Interviewer: The starting design is an 85-residue minibinder against YhcF, a GntR-family transcriptional regulator from Actinomycetota.

The target sequence: MIITVDPAATRPPYEQVRGQVEQLIRRGELAQGTRLPTVRQLAGDLGLAVNTVARAYKELEADRLIETRGRNGTFVLASRSEVDDEETRAAATVFARAARRAGLSLAEASRVLDEAW

The starting binder: SPLDFEIDPDNGLVYRLMRRLLRRVRREIRRTGKRSFIRQAERLYLLYKYYKAGQFQEAQAERIIRELIREFRRVKRAYRRGLGR

The predicted pose of the binder on its target:
């Protein structure tokens, strides 16, 4: 996980951390179930106060993007983004068109999808 | 405002370096009016705000302010070379 902080940007450091982690999750670069660095580890790596990173993690947790499991650590709770939904819908359109060209009923196309699953 | 804020009079090293830099940057703004020095005051204002809010480790804040001081010297030197023809 690569996070960079510009100490003199108009967005405060905690928001830069929050936003970059969110983007990594939404782009799929941090998969569901990935263990994140601890607040202390990330704060040390970035030169930020512990509370700065803790605030970022708290906001990500409030947005249901991560979950803290006590002493077991903090984990990504992957949520679908609108981009991911669009990609899935586009793939479904391509599949449906191919199935219709092949003369498949909806039930037959569903079985083909089940087999590929 | 970046042009008229004051830095906490605290005796800590980072605050002292910030006040010194702010004085020097403001002097160059008054003398030259150049946008590059105004941008440096803006960046110092933001760094000061985040530092005062406690968002950096002390060692990191010191490294950052020293980097801003080096950047100021570089910009000032570049401006002087453009005038020294």
């Amino acid at each position: 996980m690569i996070i960079t902080v510009d100490p003199a940007a108009t967005r405060p450091p905690y928001e830069q951390v929050r936003g970059q982690v969110e983007q990594l999750i939404r782009r799929g670069e941090l998969a569901q179930g990935t263990r994140l660095p601890t607040v202390r580890q990330l704060a040390g790596d970035l030169g930020l106060a512990v509370n700065t990173v803790a605030r970022a993690y708290k906001e990500l947790e409030a947005d249901r993007l991560i979950e803290t499991r006590g002493r077991n650590g903090t984990f990504v709770l992957a949520s679908r983004s609108e981009v991911d939904d669009e990609e899935t819908r586009a793939a479904a359109t391509v599949f449906a068109r191919a199935a219709r060209r092949a003369g498949l009923s909806l039930a037959e196309a569903s079985r083909v999808l089940d087999e590929a699953w | 405002s970046p042009l008229d804020f004051e830095i906490d009079p605290d005796n800590g090293l980072v605050y002292r370096l910030m006040r010194r830099l702010l004085r020097r940057v403001r002097r160059e703004i008054r003398r030259t009016g150049k946008r590059s020095f105004i941008r440096q005051a803006e960046r110092l204002y933001l760094l000061y705000k985040y530092y005062k809010a406690g968002q950096f480790q002390e060692a990191q804040a010191e490294r950052i302010i020293r980097e801003l001081i080096r950047e100021f010297r570089r910009v000032k030197r570049a401006y002087r070379r453009g005038l020294g023809r």

How does it sit?

Designer: All structures and outcomes here are computed, not measured. The binder's second helix lays R43, L46 and Y50 along target residues P7 to P13. In the following loop, Q55 and Q57 hydrogen-bond to the target, while F56 nestles against target P7, P13 and L48. From the third helix, Q60 meets target G47 and I64 meets target P7.

Interviewer: Following R43N+G54R+I64S, how does the binder compare with the start?

Designer: It is predicted to bind far worse, with no reliable pose. The edits shorten the side chains touching target A8 and P7, and put arginine where a loop glycine grazes target A49 and T52. Lost packing or crowding could be responsible.

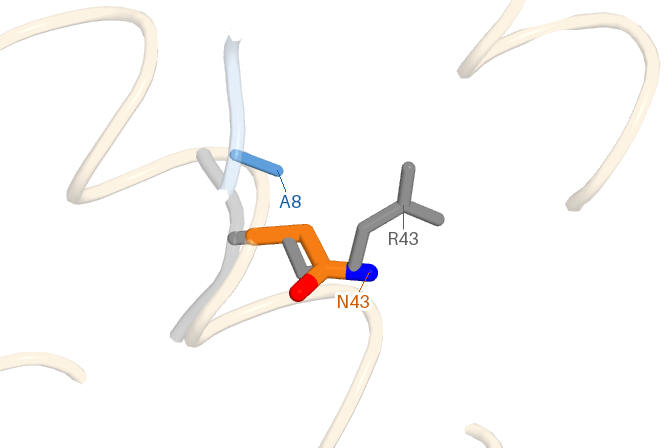
R43N near target A8, with the old side chain gray, the new one orange and the target blue. The close-ups each come from a single predicted structure, whose polar contacts are dashed; the text follows the consensus of the predictions, so the two can differ.

Interviewer: Does Y50W+F56L enhance binding?

Designer: No, predicted binding falls. W50 keeps the hydrogen bond to the target backbone at A9 but loses the one at T10. The smaller L56 touches target P7 without reaching P13 or L48. Either loss could matter, and the start remains the incumbent.

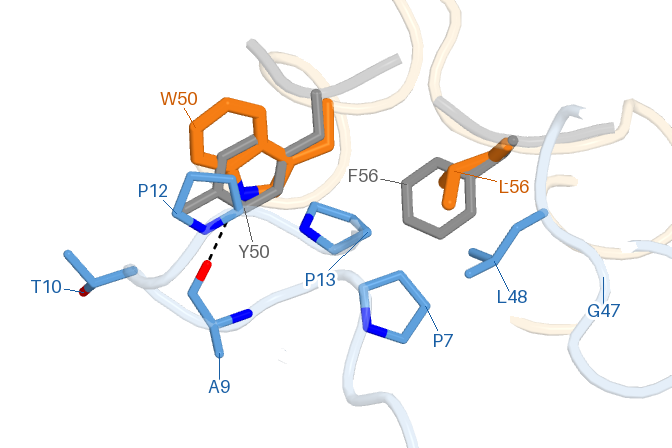
Y50W+F56L with target P7, A9, T10, P13 and L48.

Interviewer: Does L46Y weaken or strengthen the association?

Designer: It strengthens the modelled association and is carried forward. Leucine touches target A8 and T10, and the broader tyrosine also covers A9. Nearby, binder Y50 gains packing against target A9 and R11, plus a hydrogen bond to the R11 backbone, suggesting a closer fit along this loop.

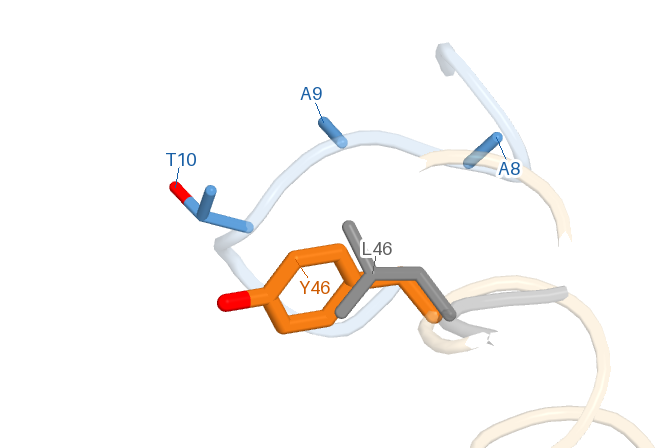
L46Y beside target A8, A9 and T10.

Interviewer: After Y50F, how does binding compare with the incumbent's?

Designer: It is predicted to be much worse. Phenylalanine still lies against target T10 through P13, but without the hydroxyl it loses the hydrogen bonds to the target backbone at A9, T10 and R11. I infer that this exposed backbone needs a polar partner as well as a ring.

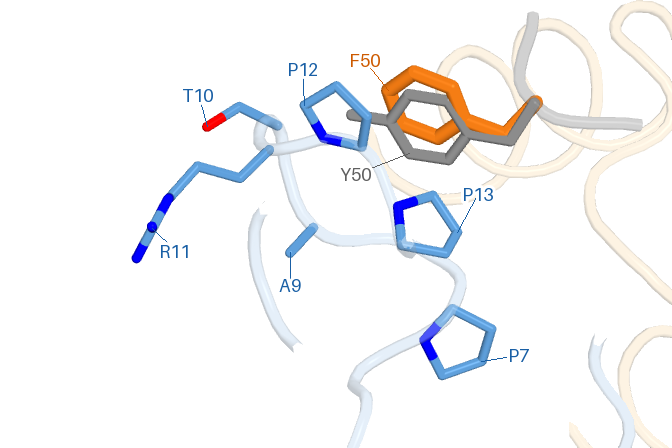
Y50F with target P7 and A9 through P13.

Interviewer: Does L47V+Y50I improve binding?

Designer: No, computed binding drops sharply, and no dependable pose emerges. Valine shortens a side chain that touches target P7, and isoleucine offers neither tyrosine's ring nor its hydroxyl. That fits the previous round, though the two effects cannot be separated.

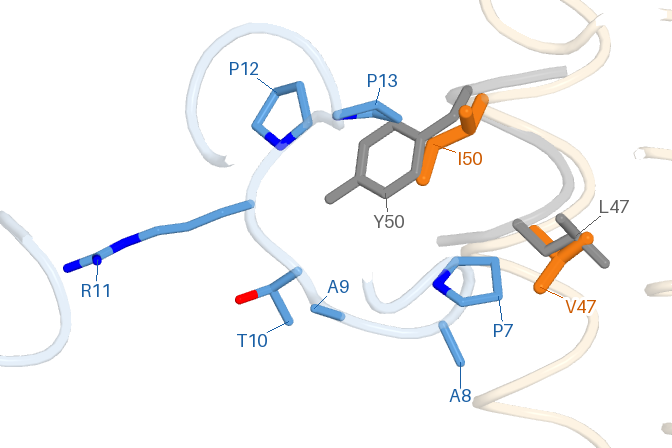
L47V+Y50I along target P7 through P13.

Interviewer: Is the association weaker or stronger with R43Y+Q55F?

Designer: Far weaker in the prediction, with no trustworthy placement. In the incumbent, R43 forms a salt bridge with target D6, and Q55 hydrogen-bonds to the backbone of target Y14. The replacements remove both the charge and the amide, and their rings may also fit poorly.

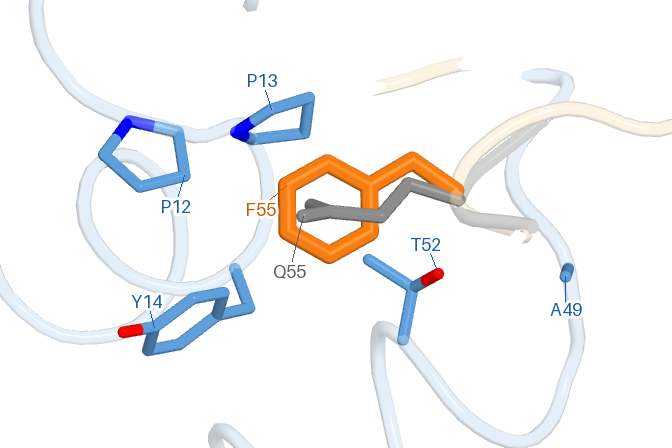
Q55F laid onto the earlier design's pose, near target P13, Y14, A49 and T52.

Interviewer: With Y46R+Q55D, how does the binder compare?

Designer: It is expected to bind comparably, so the incumbent stays. R46 still covers target A8 to T10 and adds a hydrogen bond to the A8 backbone. D55 loses the bond to target Y14 but bonds to A49 and T52, while binder Y50 loses some packing. The changes may offset each other, or each may matter little.

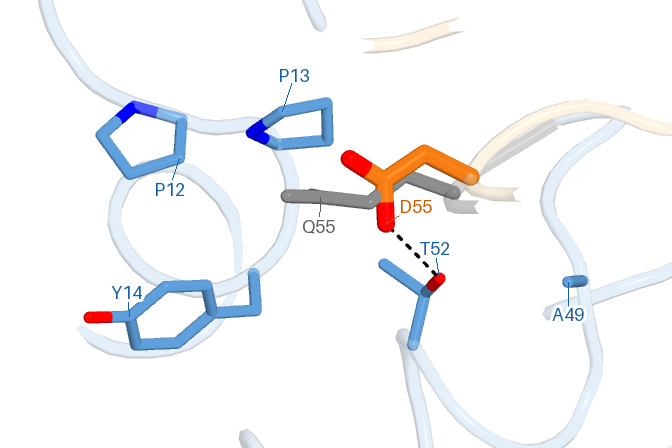
Q55D among target P13, Y14, A49 and T52.

Interviewer: Does Y46N+Y50H enhance binding?

Designer: Yes, predicted binding improves, making this the incumbent. N46 gives up contact with target T10 but hydrogen-bonds to the A8 backbone. H50 touches less than tyrosine does, yet retains packing against target P12 and P13 and bonds to the backbone at A9 and R11. Compact hydrogen-bond donors may suit this loop as a pair.

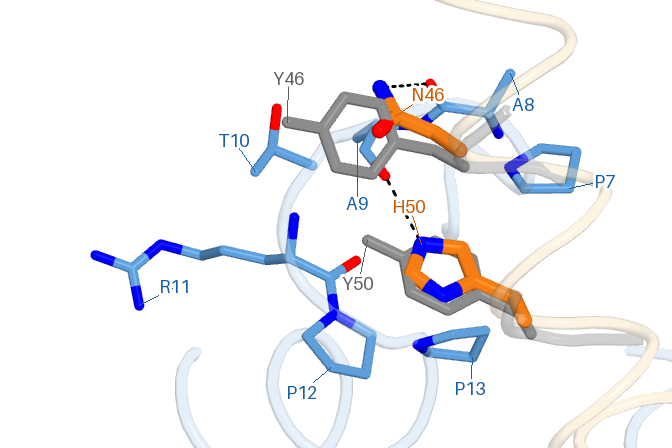
Y46N+Y50H along target P7 through P13.

Interviewer: Does N46Y weaken or strengthen the association?

Designer: It greatly weakens the predicted association, leaving no reliable pose. The amide that bonds to target A8 is gone, but that is an incomplete explanation, since Y46 does well beside binder Y50. Beside H50 it does badly, suggesting that these positions, a helical turn apart, depend on each other.

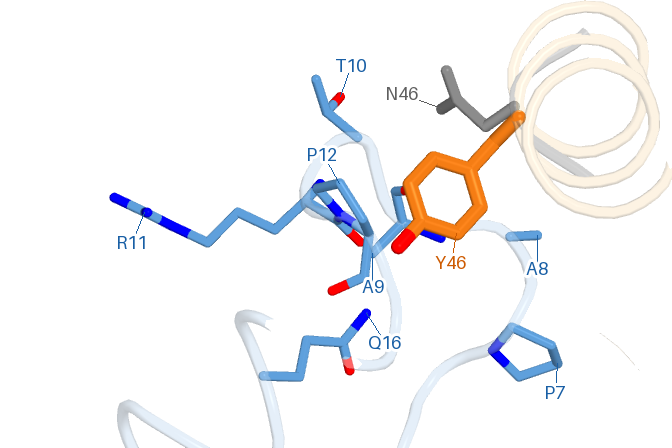
N46Y laid onto the earlier design's pose, with target P7 through P12 and Q16.

Interviewer: Following R43P, how does binding compare with the incumbent's?

Designer: It is modelled as worse. Proline loses the salt bridge to target D6 and only brushes A8, while binder L47 loses contact with target P7. Proline also lacks the backbone hydrogen a helix relies on, so distortion may matter more than charge.

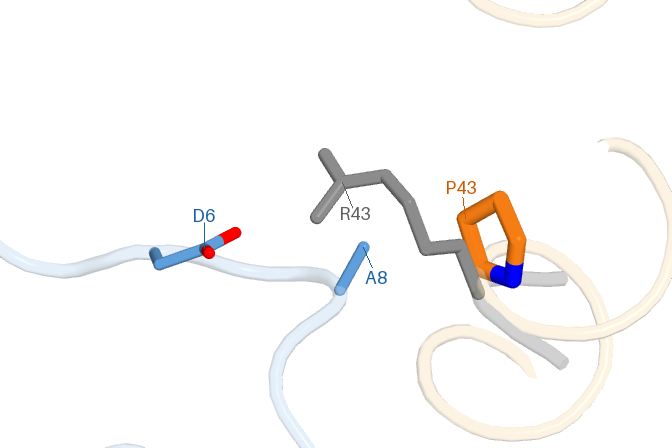
R43P near target D6 and A8.

Interviewer: Does L47P+H50Y+Q57K improve binding?

Designer: No, it is predicted to reduce binding severely, and the pose is uncertain. A proline within the second helix is a plausible cause. However, the round also replaces the histidine bonded to target A9 and R11 and the glutamine bonded to target L48, so no single edit can be blamed.

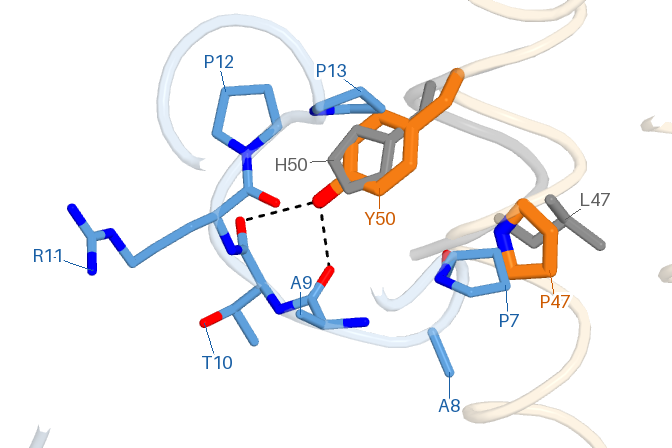
L47P+H50Y beside target P7 through P13.

Interviewer: Does R43H+Q55S+Q57W loosen or tighten the association?

Designer: It loosens it greatly in the prediction, with no credible pose to inspect. The arginine that pairs with target D6 goes, as do the glutamines that bond to the target backbone at Y14 and L48. Losing these long polar side chains together may be too much, or tryptophan may crowd the loop.

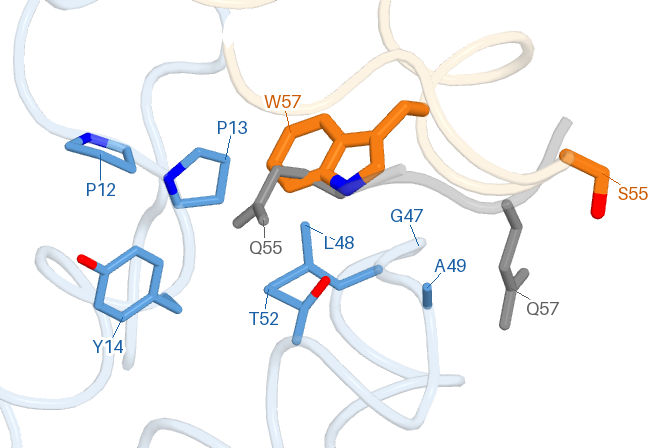
Q55S+Q57W laid onto the earlier design's pose, near target Y14, G47, L48, A49 and T52.

Interviewer: After L47F+H50W+Q60A, how does the binder compare?

Designer: It is predicted to bind better, and all three edits are carried forward. Binder position 47 shifts its contact from target P7 to A8. W50 keeps the bond to target A9 and the contacts with P12 and P13, and now rests against R11 instead of bonding to it. A60 still touches target G47. Larger rings that preserve a donor may cover the loop better, but no edit is isolated.

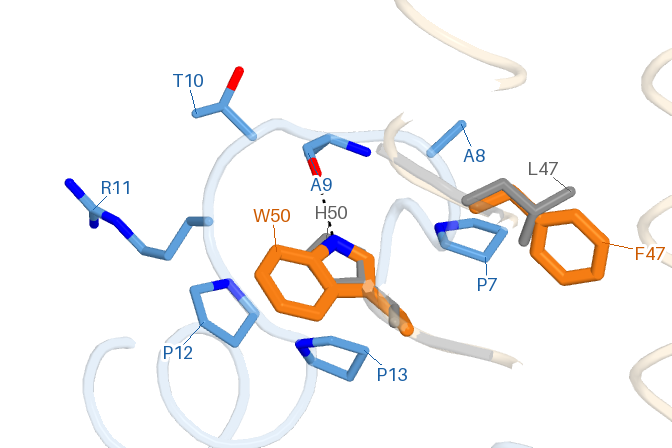
L47F+H50W against target P7 through P13.

Interviewer: Does R43K+Q55D+I64Y enhance binding?

Designer: No, computed binding is about the same, and the incumbent stays. K43 loses the salt bridge to target D6, and D55 the bond to target Y14. Meanwhile Y64 reaches target A8 as well as P7, binder N46 gains target T10, and binder F47 moves from target A8 to P7. Added packing may compensate for the polar losses.

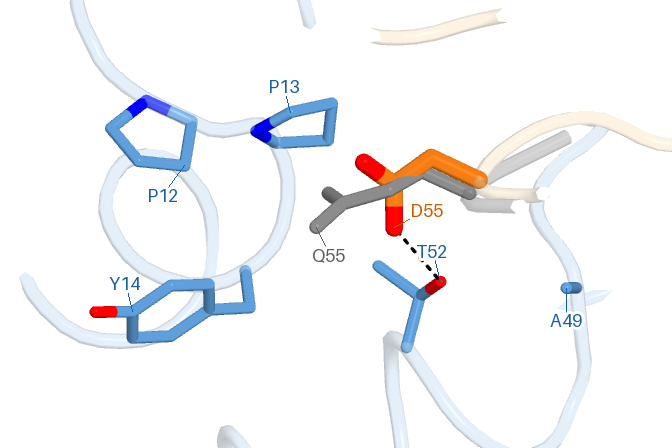
Q55D with target P12, P13, Y14, A49 and T52.

Interviewer: Does F56V weaken or strengthen the association?

Designer: It weakens the modelled association. Phenylalanine spans target P7, P13 and L48, joining separate stretches of the chain, whereas valine only skims target P7 and G47 through A49. Valine is hydrophobic too, so the likely problem is reach.

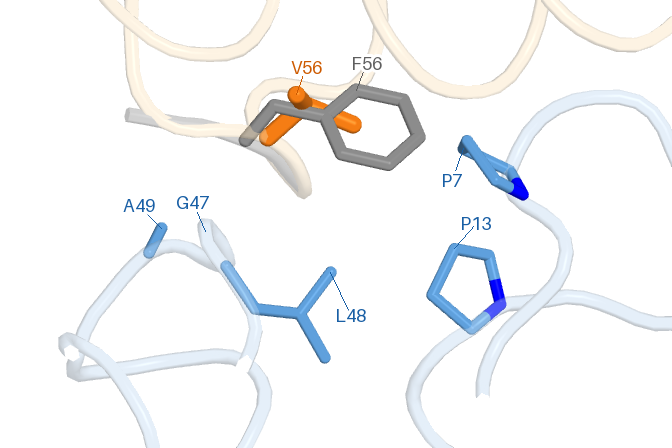
F56V among target P7, P13, G47, L48 and A49.

Interviewer: With N46F, how does binding compare with the incumbent's?

Designer: It is predicted to be comparable, so N46 stays. Phenylalanine gives up the hydrogen bond to target A8 but extends the packing from A8 and A9 to T10. Beside binder W50, that seems an even trade.

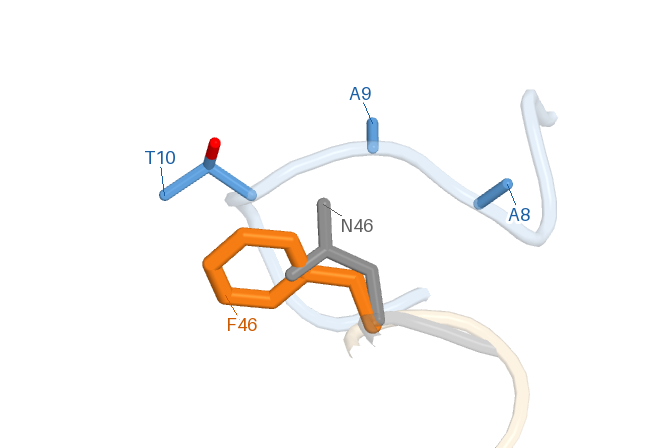
N46F beside target A8, A9 and T10.

Interviewer: Does Q57L+A60W improve binding?

Designer: No, predicted binding declines. L57 keeps its packing and its main-chain bond to target G47, but cannot replace glutamine's side-chain bond to the target L48 backbone. W60, for all its bulk, touches only target G47, as alanine does. The lost bond is a likely cost, though tryptophan may contribute.

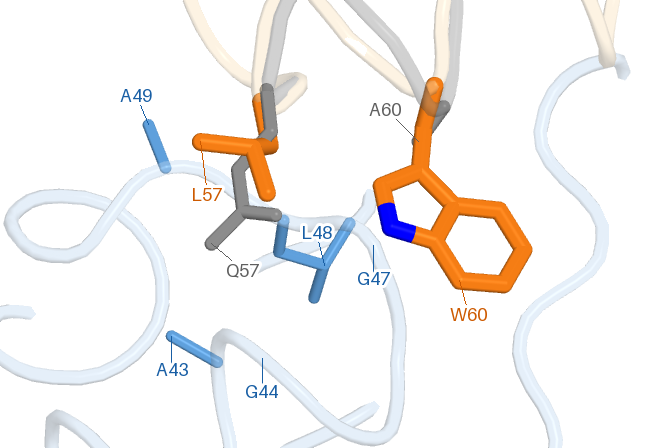
Q57L+A60W near target A43, G44, G47, L48 and A49.

Interviewer: Which design comes out best overall?

Designer: The one from the L47F+H50W+Q60A round. It differs from the start by L46N+L47F+Y50W+Q60A and is predicted to bind far better, with a confidently modelled interface.

Its sequence: SPLDFEIDPDNGLVYRLMRRLLRRVRREIRRTGKRSFIRQAERLYNFYKWYKAGQFQEAAAERIIRELIREFRRVKRAYRRGLGR

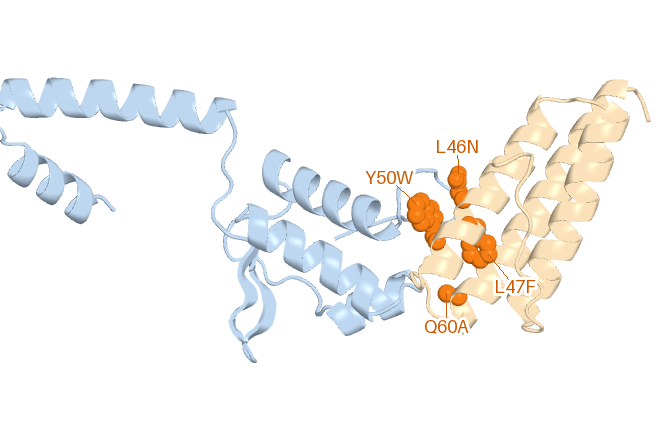
The final complex, with the target pale blue, the binder pale orange and the side chains of L46N+L47F+Y50W+Q60A as orange spheres.

Interviewer: What does this target want from a binder?

Designer: The predictions favor covering its prolines while hydrogen-bonding to its exposed backbone. At binder position 50, that means a ring with a donor: tyrosine, histidine or tryptophan, given suitable neighbours. Position 46 accepts varied side chains but is best chosen together with 50. At 56, they favor phenylalanine, large enough to bridge target P7, P13 and L48.

Around that core, the best design uses Q55 and Q57 to bond to the target backbone, F47 and I64 for hydrophobic cover, R43 opposite target D6, and just an alanine at 60. Variants containing D55, or K43 with D55 and Y64, hold level, so those positions allow some latitude.

The predictions argue against removing the donor at 50, shrinking 56, pairing Y46 with H50, or putting proline in the second helix. Every variant replacing Q57 also fares worse, although each carries other edits too.